# Swaps in a minibinder against a Thermogladius SWIM-type domain protein

The target is a SWIM-type domain-containing protein from Thermogladius, possibly a single domain of it. Its site spans helices, strands and loops, mixing hydrophobic side chains with polar and charged ones.

Target sequence: MSTAGYCSARDSIRKVLEVSKTVGVVDEQALRRFVKVNVQGADLNTWVYMGPSGDYVIVPGVFCSCSDFTIRVVGRREKCYCKHLVEQVLSEKRGLYRVVDLGSFDEYVKILNEVFTQNLTSTLRKKLYTR

Starting 93-residue minibinder: RVHVILPPSATPEQAEAMRRLVERMLERGRRELARHGIHVSEDEIEAFMRIDAPGSILLALALREDGEIQFAGGFAVEDGEVSEEALERLRRR

Modelled complex:
């Protein structure tokens, strides 16, 4: 079986972890763009990258809603991860991310819908900048 | 195709909201692929969302090939760990 056309989640997580150990100079500003999203204290394994070109939903090691993941990982099967998946691991390891605990599941759904329809979640951005 | 797996306690309203979210994820994925010349029918791409344990959600896009789901970066996650049994169950669906 060709590994180029198949990227199991276990393989993707393993590769992301291996790459994260060998990465040299990293833009710390990019690592500060990650937000871990909880709902009423529950960890939903959901992160959001809030970047200058748009916001992306991330499931660590598994999924990113960015174009590189959609086109080169899912569509063309050229690789098993995008750079945001590696950066998420580094952000988590270095403690550079922020945590938002949403008061309701409705807010969680709203945020993800905003990312999937508008590539930008004003709901999440407002929560991070109200203080 | 859209697959949403929820805990038994999920309300009908929660199930509908999650189904619509997954539909939007699939639509966005198909639209992005089409913009880059990759045209897939509704039978060839699938989207998954799974909340079957506290603290777990899986979002994935997958292409179907030869009657088998081919995962490009998607699978089941349970309590932050990857389970071989969970992966096997997902592949058979």
């Amino acid at each position: 079986m060709s590994t180029a056309g198949y990227c199991s989640a276990r393989d993707s997580i393993r590769k992301v972890l291996e790459v994260s150990k060998t990465v040299g100079v990293v833009d710390e500003q990019a690592l500060r763009r990650f937000v871990k999203v909880n709902v009423q204290g529950a960890d939903l394994n959901t992160w959001v990258y809030m970047g200058p070109s748009g916001d992306y939903v991330i499931v660590p090691g598994v999924f990113c809603s960015c174009s590189d993941f959609t086109i080169r990982v899912v569509g063309r099967r050229e690789k098993c991860y995008c750079k945001h998946l590696v950066e998420q691991v580094l952000s988590e390891k270095r403690g550079l991310y922020r945590v938002v605990d949403l008061g309701s599941f409705d807010e969680y759904v709203k945020i993800l819908n905003e990312v999937f329809t508008q590539n930008l979640t004003s709901t999440l951005r407002k929560k991070l900048y109200t203080r | 195709r859209v697959h949403v797996i929820l805990p038994p306690s999920a309300t009908p309203e929660q199930a509908e909201a999650m189904r619509r979210l997954v539909e939007r994820m699939l639509e966005r994925g198909r639209r992005e692929l089409a913009r880059h010349g990759i045209h897939v029918s509704e039978d060839e791409i699938e989207a998954f969302m799974r909340i079957d344990a506290p603290g777990s959600i899986l979002l994935a896009l997958a292409l179907r090939e030869d009657g088998e789901i081919q995962f490009a970066g998607g699978f089941a996650v349970e309590d932050g760990e990857v389970s071989e049994e969970a992966l096997e169950r997902l592949r058979r669906r």

All structures and outcomes here come from computation, not from experimental measurement. Each step applies one or more swaps to the working design, the best binder so far, and is compared with it.

## G55T

The predicted outcome of G55T is a loss in target engagement. Gly55, in binder strand 3, grazes the target's Asp43, Leu44 and Asn45. Threonine makes no lasting contact there, and the binder shifts. Its branched side chain may fit poorly where glycine allows a close approach. The swap is dropped.

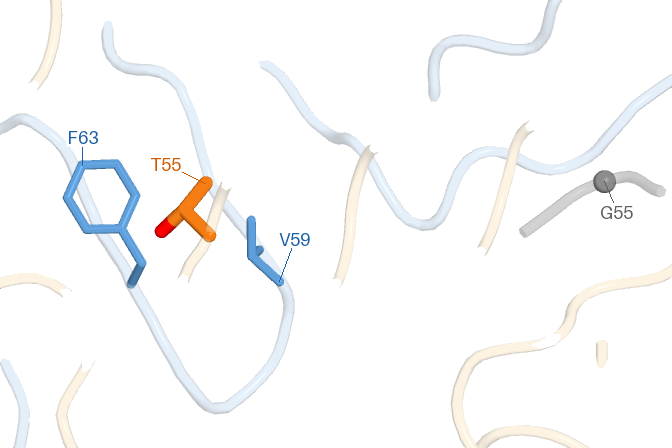
G55T, with the old binder overlaid on the new pose, the old residue gray, the new one orange, and target Val59 and Phe63 blue. Only one of the repeated predictions is pictured each time, with dashes for its possible hydrogen bonds; some don't hold up in repeat predictions, and the text doesn't count them.

## E84Q

E84Q is predicted to be roughly neutral for affinity. Binder loop residue Glu84 rests against the target's Arg10, and uncharged glutamine gives up that contact, suggesting that the pairing contributes little. Glu84 stays.

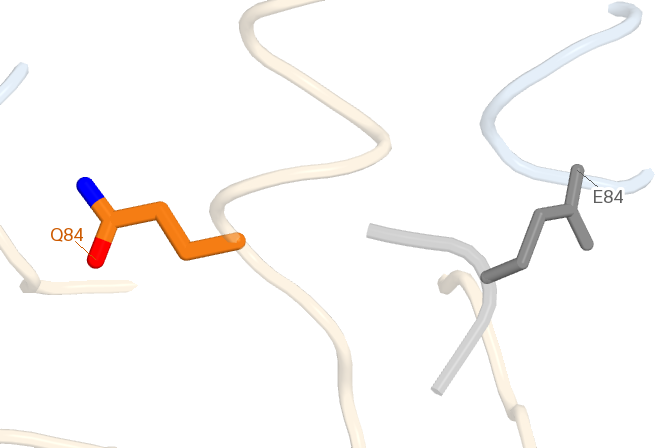
E84Q, with the old binder overlaid on the new pose and no target residue near enough to draw.

## R24F + L33I + L87A

This variant is modelled as strongly affinity-lowering and is dropped. In binder helix 1, Arg24 hydrogen-bonds to target Asn113 and Leu33 lies against target Thr70 and Ile71; Leu87 in helix 2 has no stable partner. The variant cannot be placed reliably. Phenylalanine cannot supply arginine's hydrogen bond, but no single swap can be blamed.

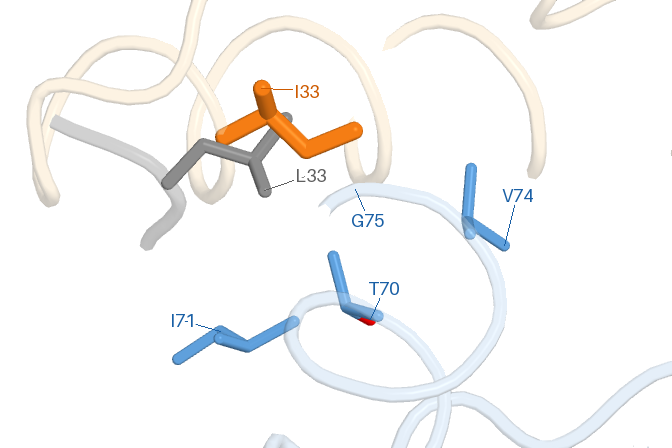
L33I beside target Thr70, Ile71, Val74 and Gly75.

## L33F + L61F + L87Y

On this prediction, these swaps would make binding much weaker. Three binder leucines become aromatic, including Leu33 by target Thr70 and Ile71, and strand 3's Leu61 by target Phe63 and Val74. No dependable binding mode emerges. The rings may crowd spaces that suit leucine, and the leucines stay.

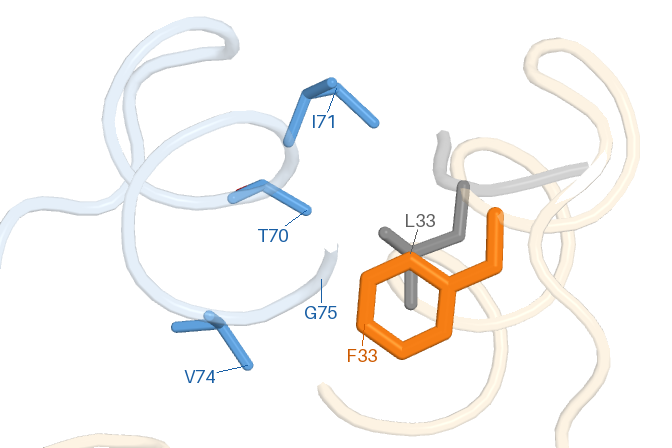
L33F beside target Thr70, Ile71, Val74 and Gly75.

## E32Q + E65S + Q70R

The computed outcome for target engagement is essentially no change. In binder helix 1, position 32 trades a hydrogen bond to target Ser67 for one to Thr70. In the binder's loops, Ser65 loses glutamate's salt bridge with target Arg77, while Arg70 settles against target Tyr6, which glutamine only grazes. The pose shifts, and gains and losses may cancel. The set is not kept.

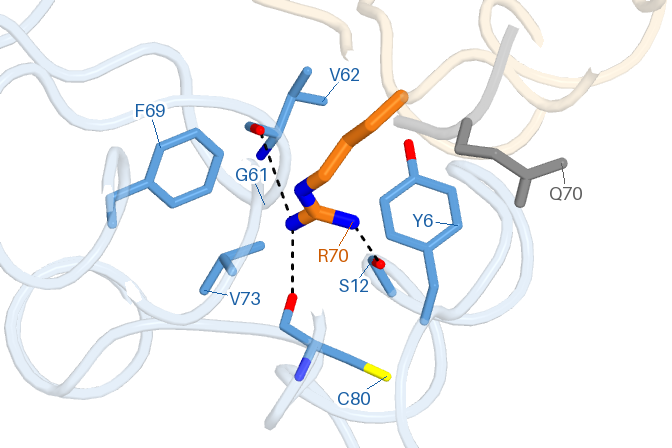
Q70R near target Tyr6, Phe69 and Val73, with the old binder overlaid on the new pose.

## L21R + L33A + V77I

These substitutions sharply reduce predicted affinity and are dropped. Leu21 in binder helix 1 nestles against target Leu112, Asn113 and Phe116, while binder loop residue Val77 only skims the surface. The variant has no trustworthy placement. Charge on a largely hydrophobic patch is a plausible cause, as is shortening binder Leu33 beside target Thr70 and Ile71.

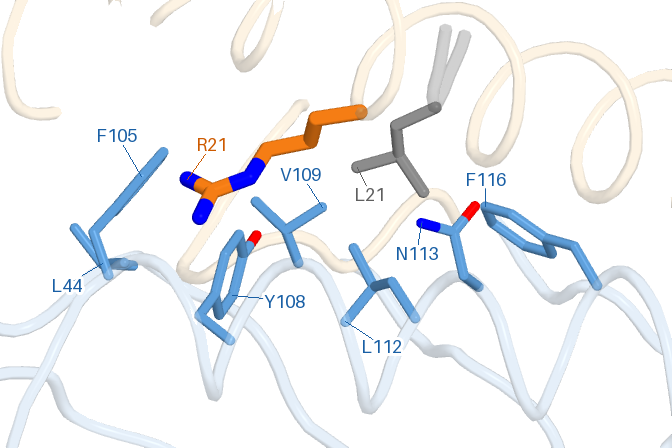
L21R near target Leu112, Asn113 and Phe116, with the variant overlaid on the earlier pose.

## E32Q

Variant E32Q is modelled as affinity-enhancing and becomes the working design. Binder Glu32 hydrogen-bonds to target Ser67 and also touches Thr70 and Ile71. Glutamine bonds to and rests on Thr70, and the backbone of binder His36 gains a hydrogen bond to target Arg76. A neutral side chain may suit this uncharged patch better. The result also suggests that E65S and Q70R together offset this benefit earlier.

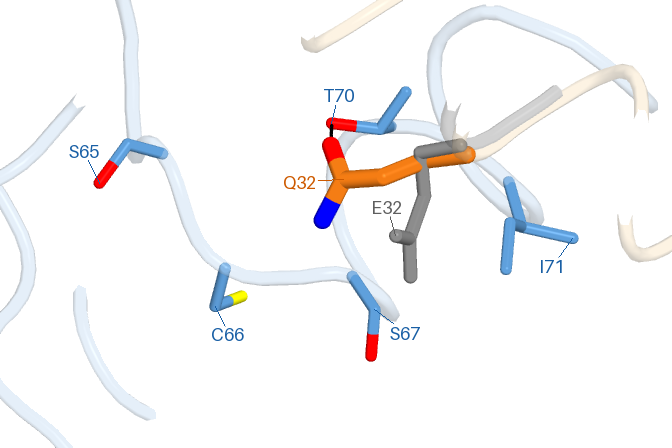
E32Q beside target Ser67, Thr70 and Ile71.

## I38Q + Q70L + F75T

On this prediction, these binder loop swaps would leave binding about the same. Gln38 adds a hydrogen bond to the backbone of target Gly75 but lacks isoleucine's contact with Arg76. Binder position 70 moves from target Tyr6 to Arg77. Binder Thr75 meets target Ser8, whereas phenylalanine skims target Pro60 to Val62. These exchanges bring no clear benefit and are not kept.

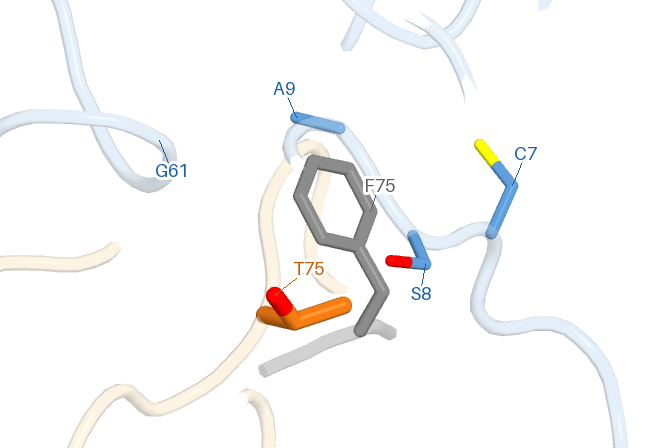
F75T near target Cys7, Ser8 and Ala9, with the old binder overlaid on the new pose.

## R28H + I38R + G73P

The predicted outcome for target engagement is an improvement, and all three swaps carry forward. His28 in binder helix 1 keeps arginine's hydrogen bond to the target's Ser65 backbone, loses the one to Asn119 and adds one to the Phe116 backbone. In the binder's loops, Arg38 replaces isoleucine's packing with a hydrogen bond to the target's Gly75 backbone, and Pro73 presses against target Phe69, which glycine only brushes.

The pose shifts, and binder Met18, Arg24 and Arg31 gain contacts with target Val109, Thr117 and Phe116, respectively. Better seating of helix 1 may explain the gain, though the credit belongs to the set.

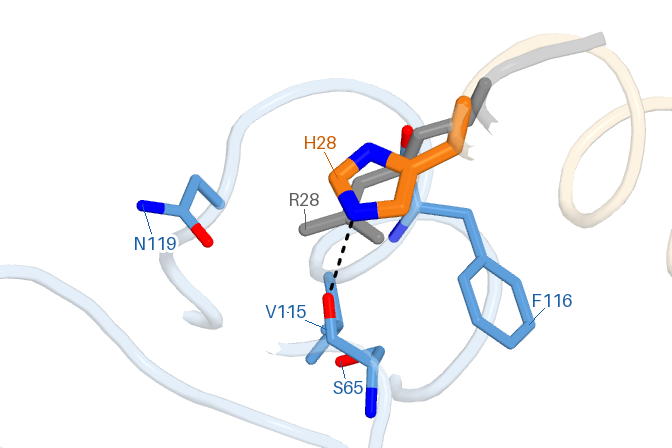
R28H beside target Ser65, Phe116 and Asn119.

## Q32L + P54E + I57V

These substitutions enhance predicted affinity and join the working design. Binder Leu32 gives up glutamine's hydrogen bonds but still covers target Ser67 and Thr70, so packing may suffice here. Binder loop residue Glu54 just reaches target Asp43, where proline has no regular contact. In binder strand 3, Val57 loses isoleucine's packing against target Leu44 and Tyr108, keeps the backbone pairing with Leu44 and adds a backbone hydrogen bond to Asn45. Which swap helps is unresolved.

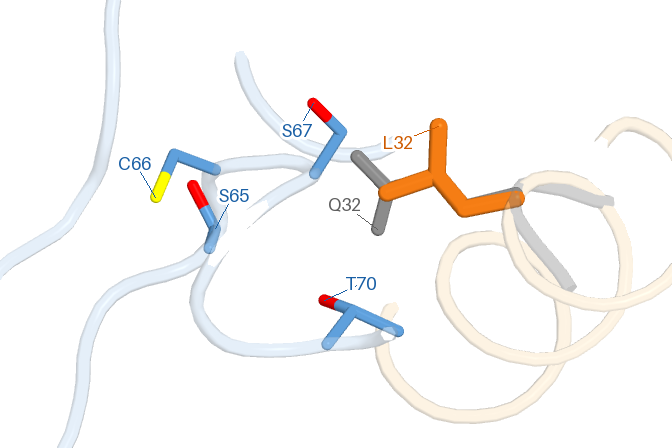
Q32L beside target Ser65, Ser67 and Thr70.

## P73A

Variant P73A is modelled as affinity-lowering. In the working design, binder Pro73 now lies against target Val62. Alanine meets target Phe69 instead, and binder Val57 loses its bond to target Asn45. Proline's ring may hold the loop in a useful shape, and it stays.

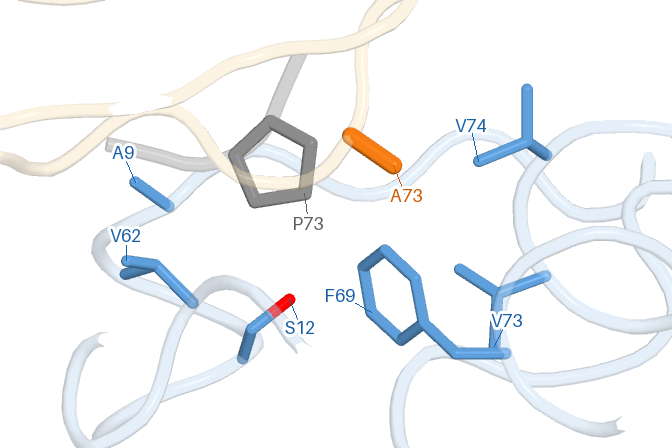
P73A beside target Val62, Phe69 and Val73.

## P73S

On this prediction, P73S would make binding weaker. Serine replaces proline's nonpolar contact with target Val62 by a hydrogen bond to that residue's backbone. As with alanine, losing the ring's rigidity or surface seems to outweigh the new contact. Proline is retained.

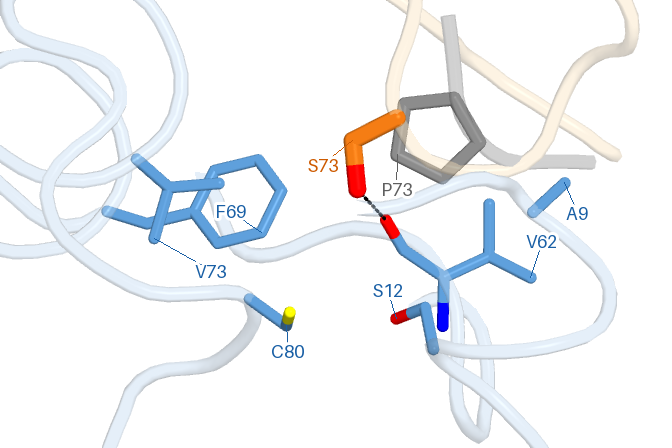
P73S beside target Ala9, Val62 and Phe69.

## H28W + F75W + L87Q

The computed outcome for target engagement is a large loss, and the set is dropped. Binder Trp28 leans on target Ser65 and Phe116 without histidine's hydrogen bonds to their backbones. Binder Trp75 and Gln87 find no stable partners. The pose shifts, and binder Arg31 also releases the Phe116 backbone, suggesting that bulk is a poor replacement for this polar network.

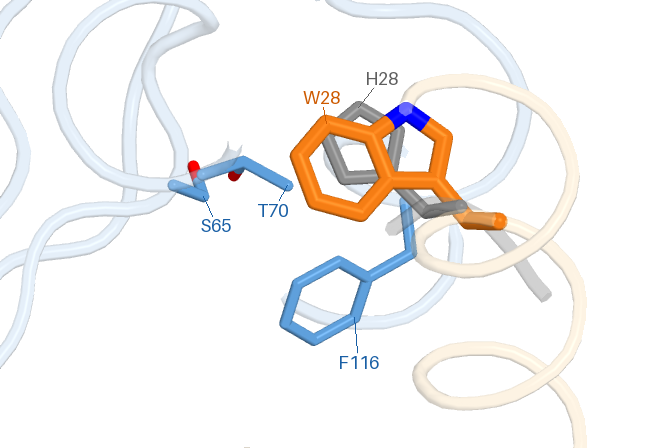
H28W beside target Ser65, Thr70 and Phe116.

## G29Q + H36F + S56N

These substitutions greatly reduce predicted affinity and are dropped. Locally they look harmless: in binder helix 1, Gln29 gains a hydrogen bond to target Thr70 and Phe36 keeps histidine's contact with target Ile71, while strand 3's position 56 remains peripheral. However, the binder shifts, and its His28 and Arg31 lose bonds to the target's Ser65 and Phe116 backbones, respectively. Added bulk may displace the helix.

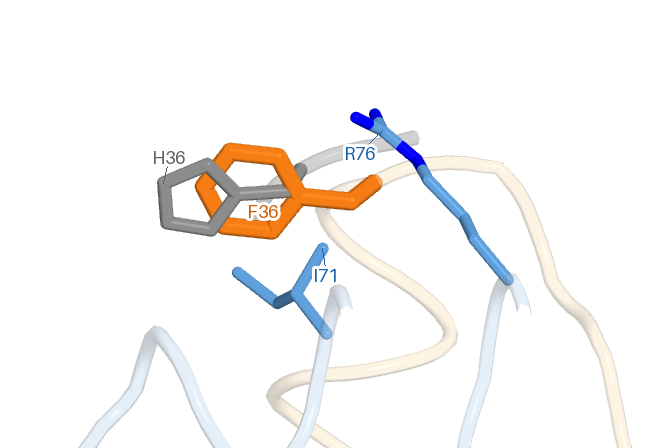
H36F beside target Ile71 and Arg76.

## R31F + G55W + L87E

This variant is modelled as strongly affinity-lowering, and its placement is uncertain. Phenylalanine cannot reproduce binder Arg31's hydrogen bond to the target's Phe116 backbone. Tryptophan, like threonine earlier, may be too large at binder position 55, near target Asp43 and Leu44. Binder Leu87 has no lasting target contact to lose. The effects cannot be separated, and none is kept.

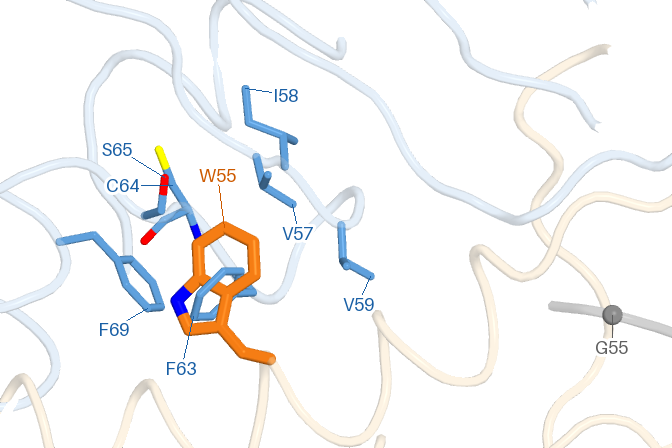
G55W near target Val57, Val59 and Phe63, with the variant overlaid on the earlier pose.

## H28R + V57A + L61V

On this prediction, these swaps would make binding much weaker. Binder Arg28 bonds to the backbone of target Phe116 but misses Ser65. In binder strand 3, Ala57 keeps its backbone bonds and touches target Leu44, while position 61 moves from target Val74 to Phe63. The pose shifts, and binder Leu59 and Leu63 lose contacts with target Val59 and Gly75. The trimmed strand may sit less well. The set is dropped.

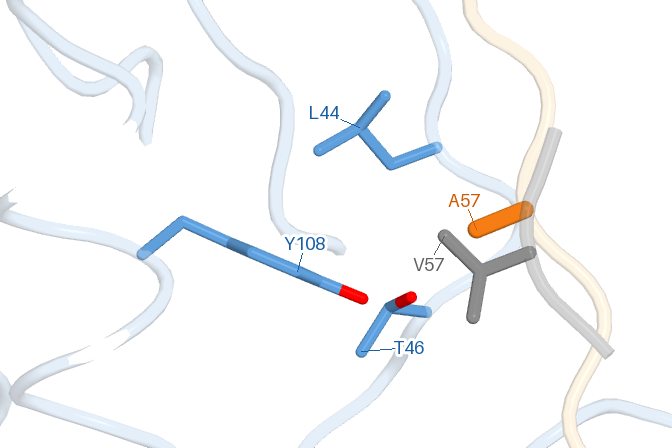
V57A, within the combined variant, beside target Leu44, Thr46 and Tyr108.

## V57A

The predicted outcome of V57A alone is a large loss in target engagement. Its backbone bonds to target Leu44 and Asn45 survive, so local contacts do not explain the result. Binder Met18 and Pro73 lose contacts with target Val109 and Val62, hinting that valine supports the binder's wider shape. This swap could account for much of the previous step's loss. Valine stays.

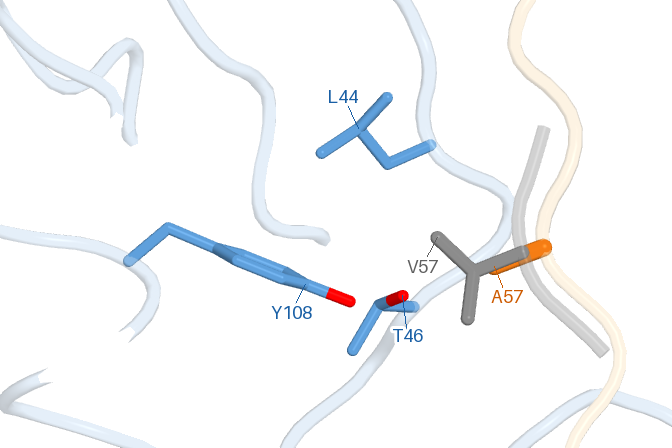
V57A beside target Leu44, Thr46 and Tyr108.

## E88D

E88D is expected to be about neutral for affinity. Neither acid at this position in binder helix 2 holds a target contact, which fits the result, although binder Arg31 loses its bond to target Phe116. The swap is not kept.

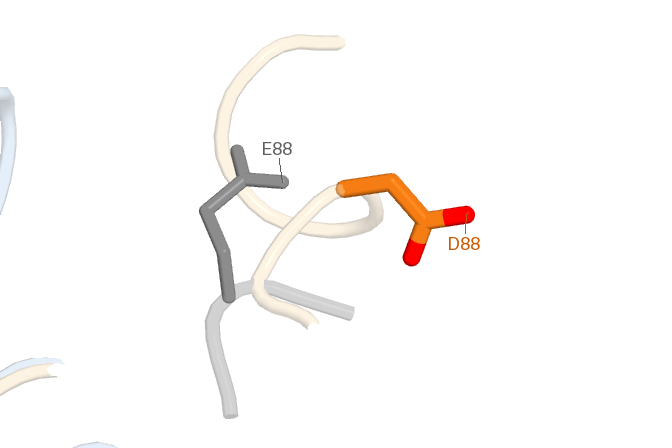
E88D, with the old binder overlaid on the new pose and no target residue near enough to draw.

## L21D + M25L + L59N

This variant is modelled as strongly affinity-lowering and is dropped. Leu21 and Met25 in binder helix 1 and Leu59 in strand 3 together cover the target's Val59, Phe63, Leu112 and Phe116. With the swaps, no convincing complex forms. Aspartate and asparagine are probably costly to bury on this hydrophobic surface, while the role of M25L is unknown.

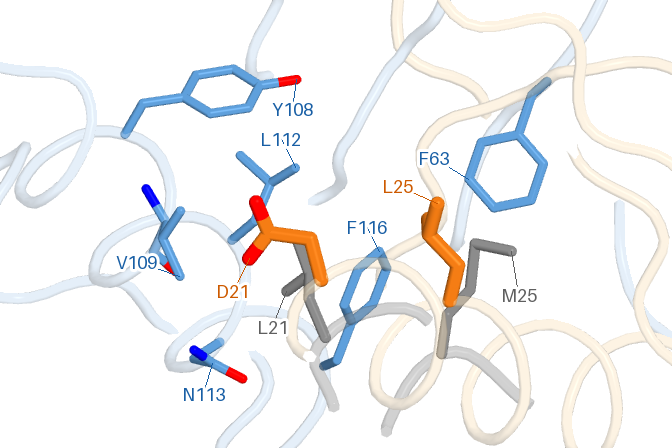
L21D + M25L near target Phe63, Leu112 and Phe116, with the variant overlaid on the earlier pose.

## R28H + E32L + I38R + P54E + I57V + G73P

The best design overall is the one reached with Q32L + P54E + I57V. It is predicted to bind far better than the start, with a confidently modelled interface.

Final sequence: RVHVILPPSATPEQAEAMRRLVERMLEHGRRLLARHGRHVSEDEIEAFMRIDAEGSVLLALALREDGEIQFAPGFAVEDGEVSEEALERLRRR

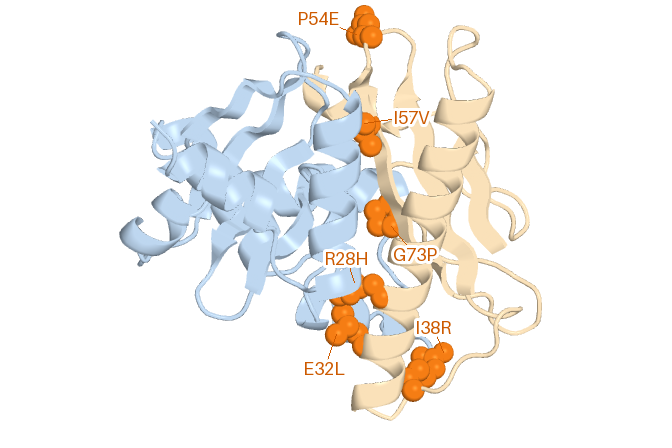
The final complex, with the target pale blue, the binder pale orange and side chains that differ from the start as orange spheres.

## What this target wants from a binder

The predictions favor a hydrophobic center. Binder Met18, Leu21 and Met25 cover the target's Phe105, Val109, Leu112, Phe116 and Phe63, while binder Leu59, Leu61 and Leu63 reach target Val59, Phe63, Val74 and Gly75. Binder position 57 pairs its backbone with target Leu44 and does much better with valine than alanine.

Around that center, the favored binder has an uncharged residue at 32, glutamine or leucine, facing target Thr70, and proline at 73 near target Val62. Its Arg24 hydrogen-bonds to target Asn113, and its His28, Arg31 and Arg38 bond to the target backbone, though none of these four is tested alone.

The predictions argue against threonine at binder position 55 and alanine or serine at 73. On evidence from combined swaps only, they also disfavor charged or polar residues at 21 and 59, replacing Leu33, and new aromatic rings along helix 1. Conservative swaps at 84 and 88 matter little.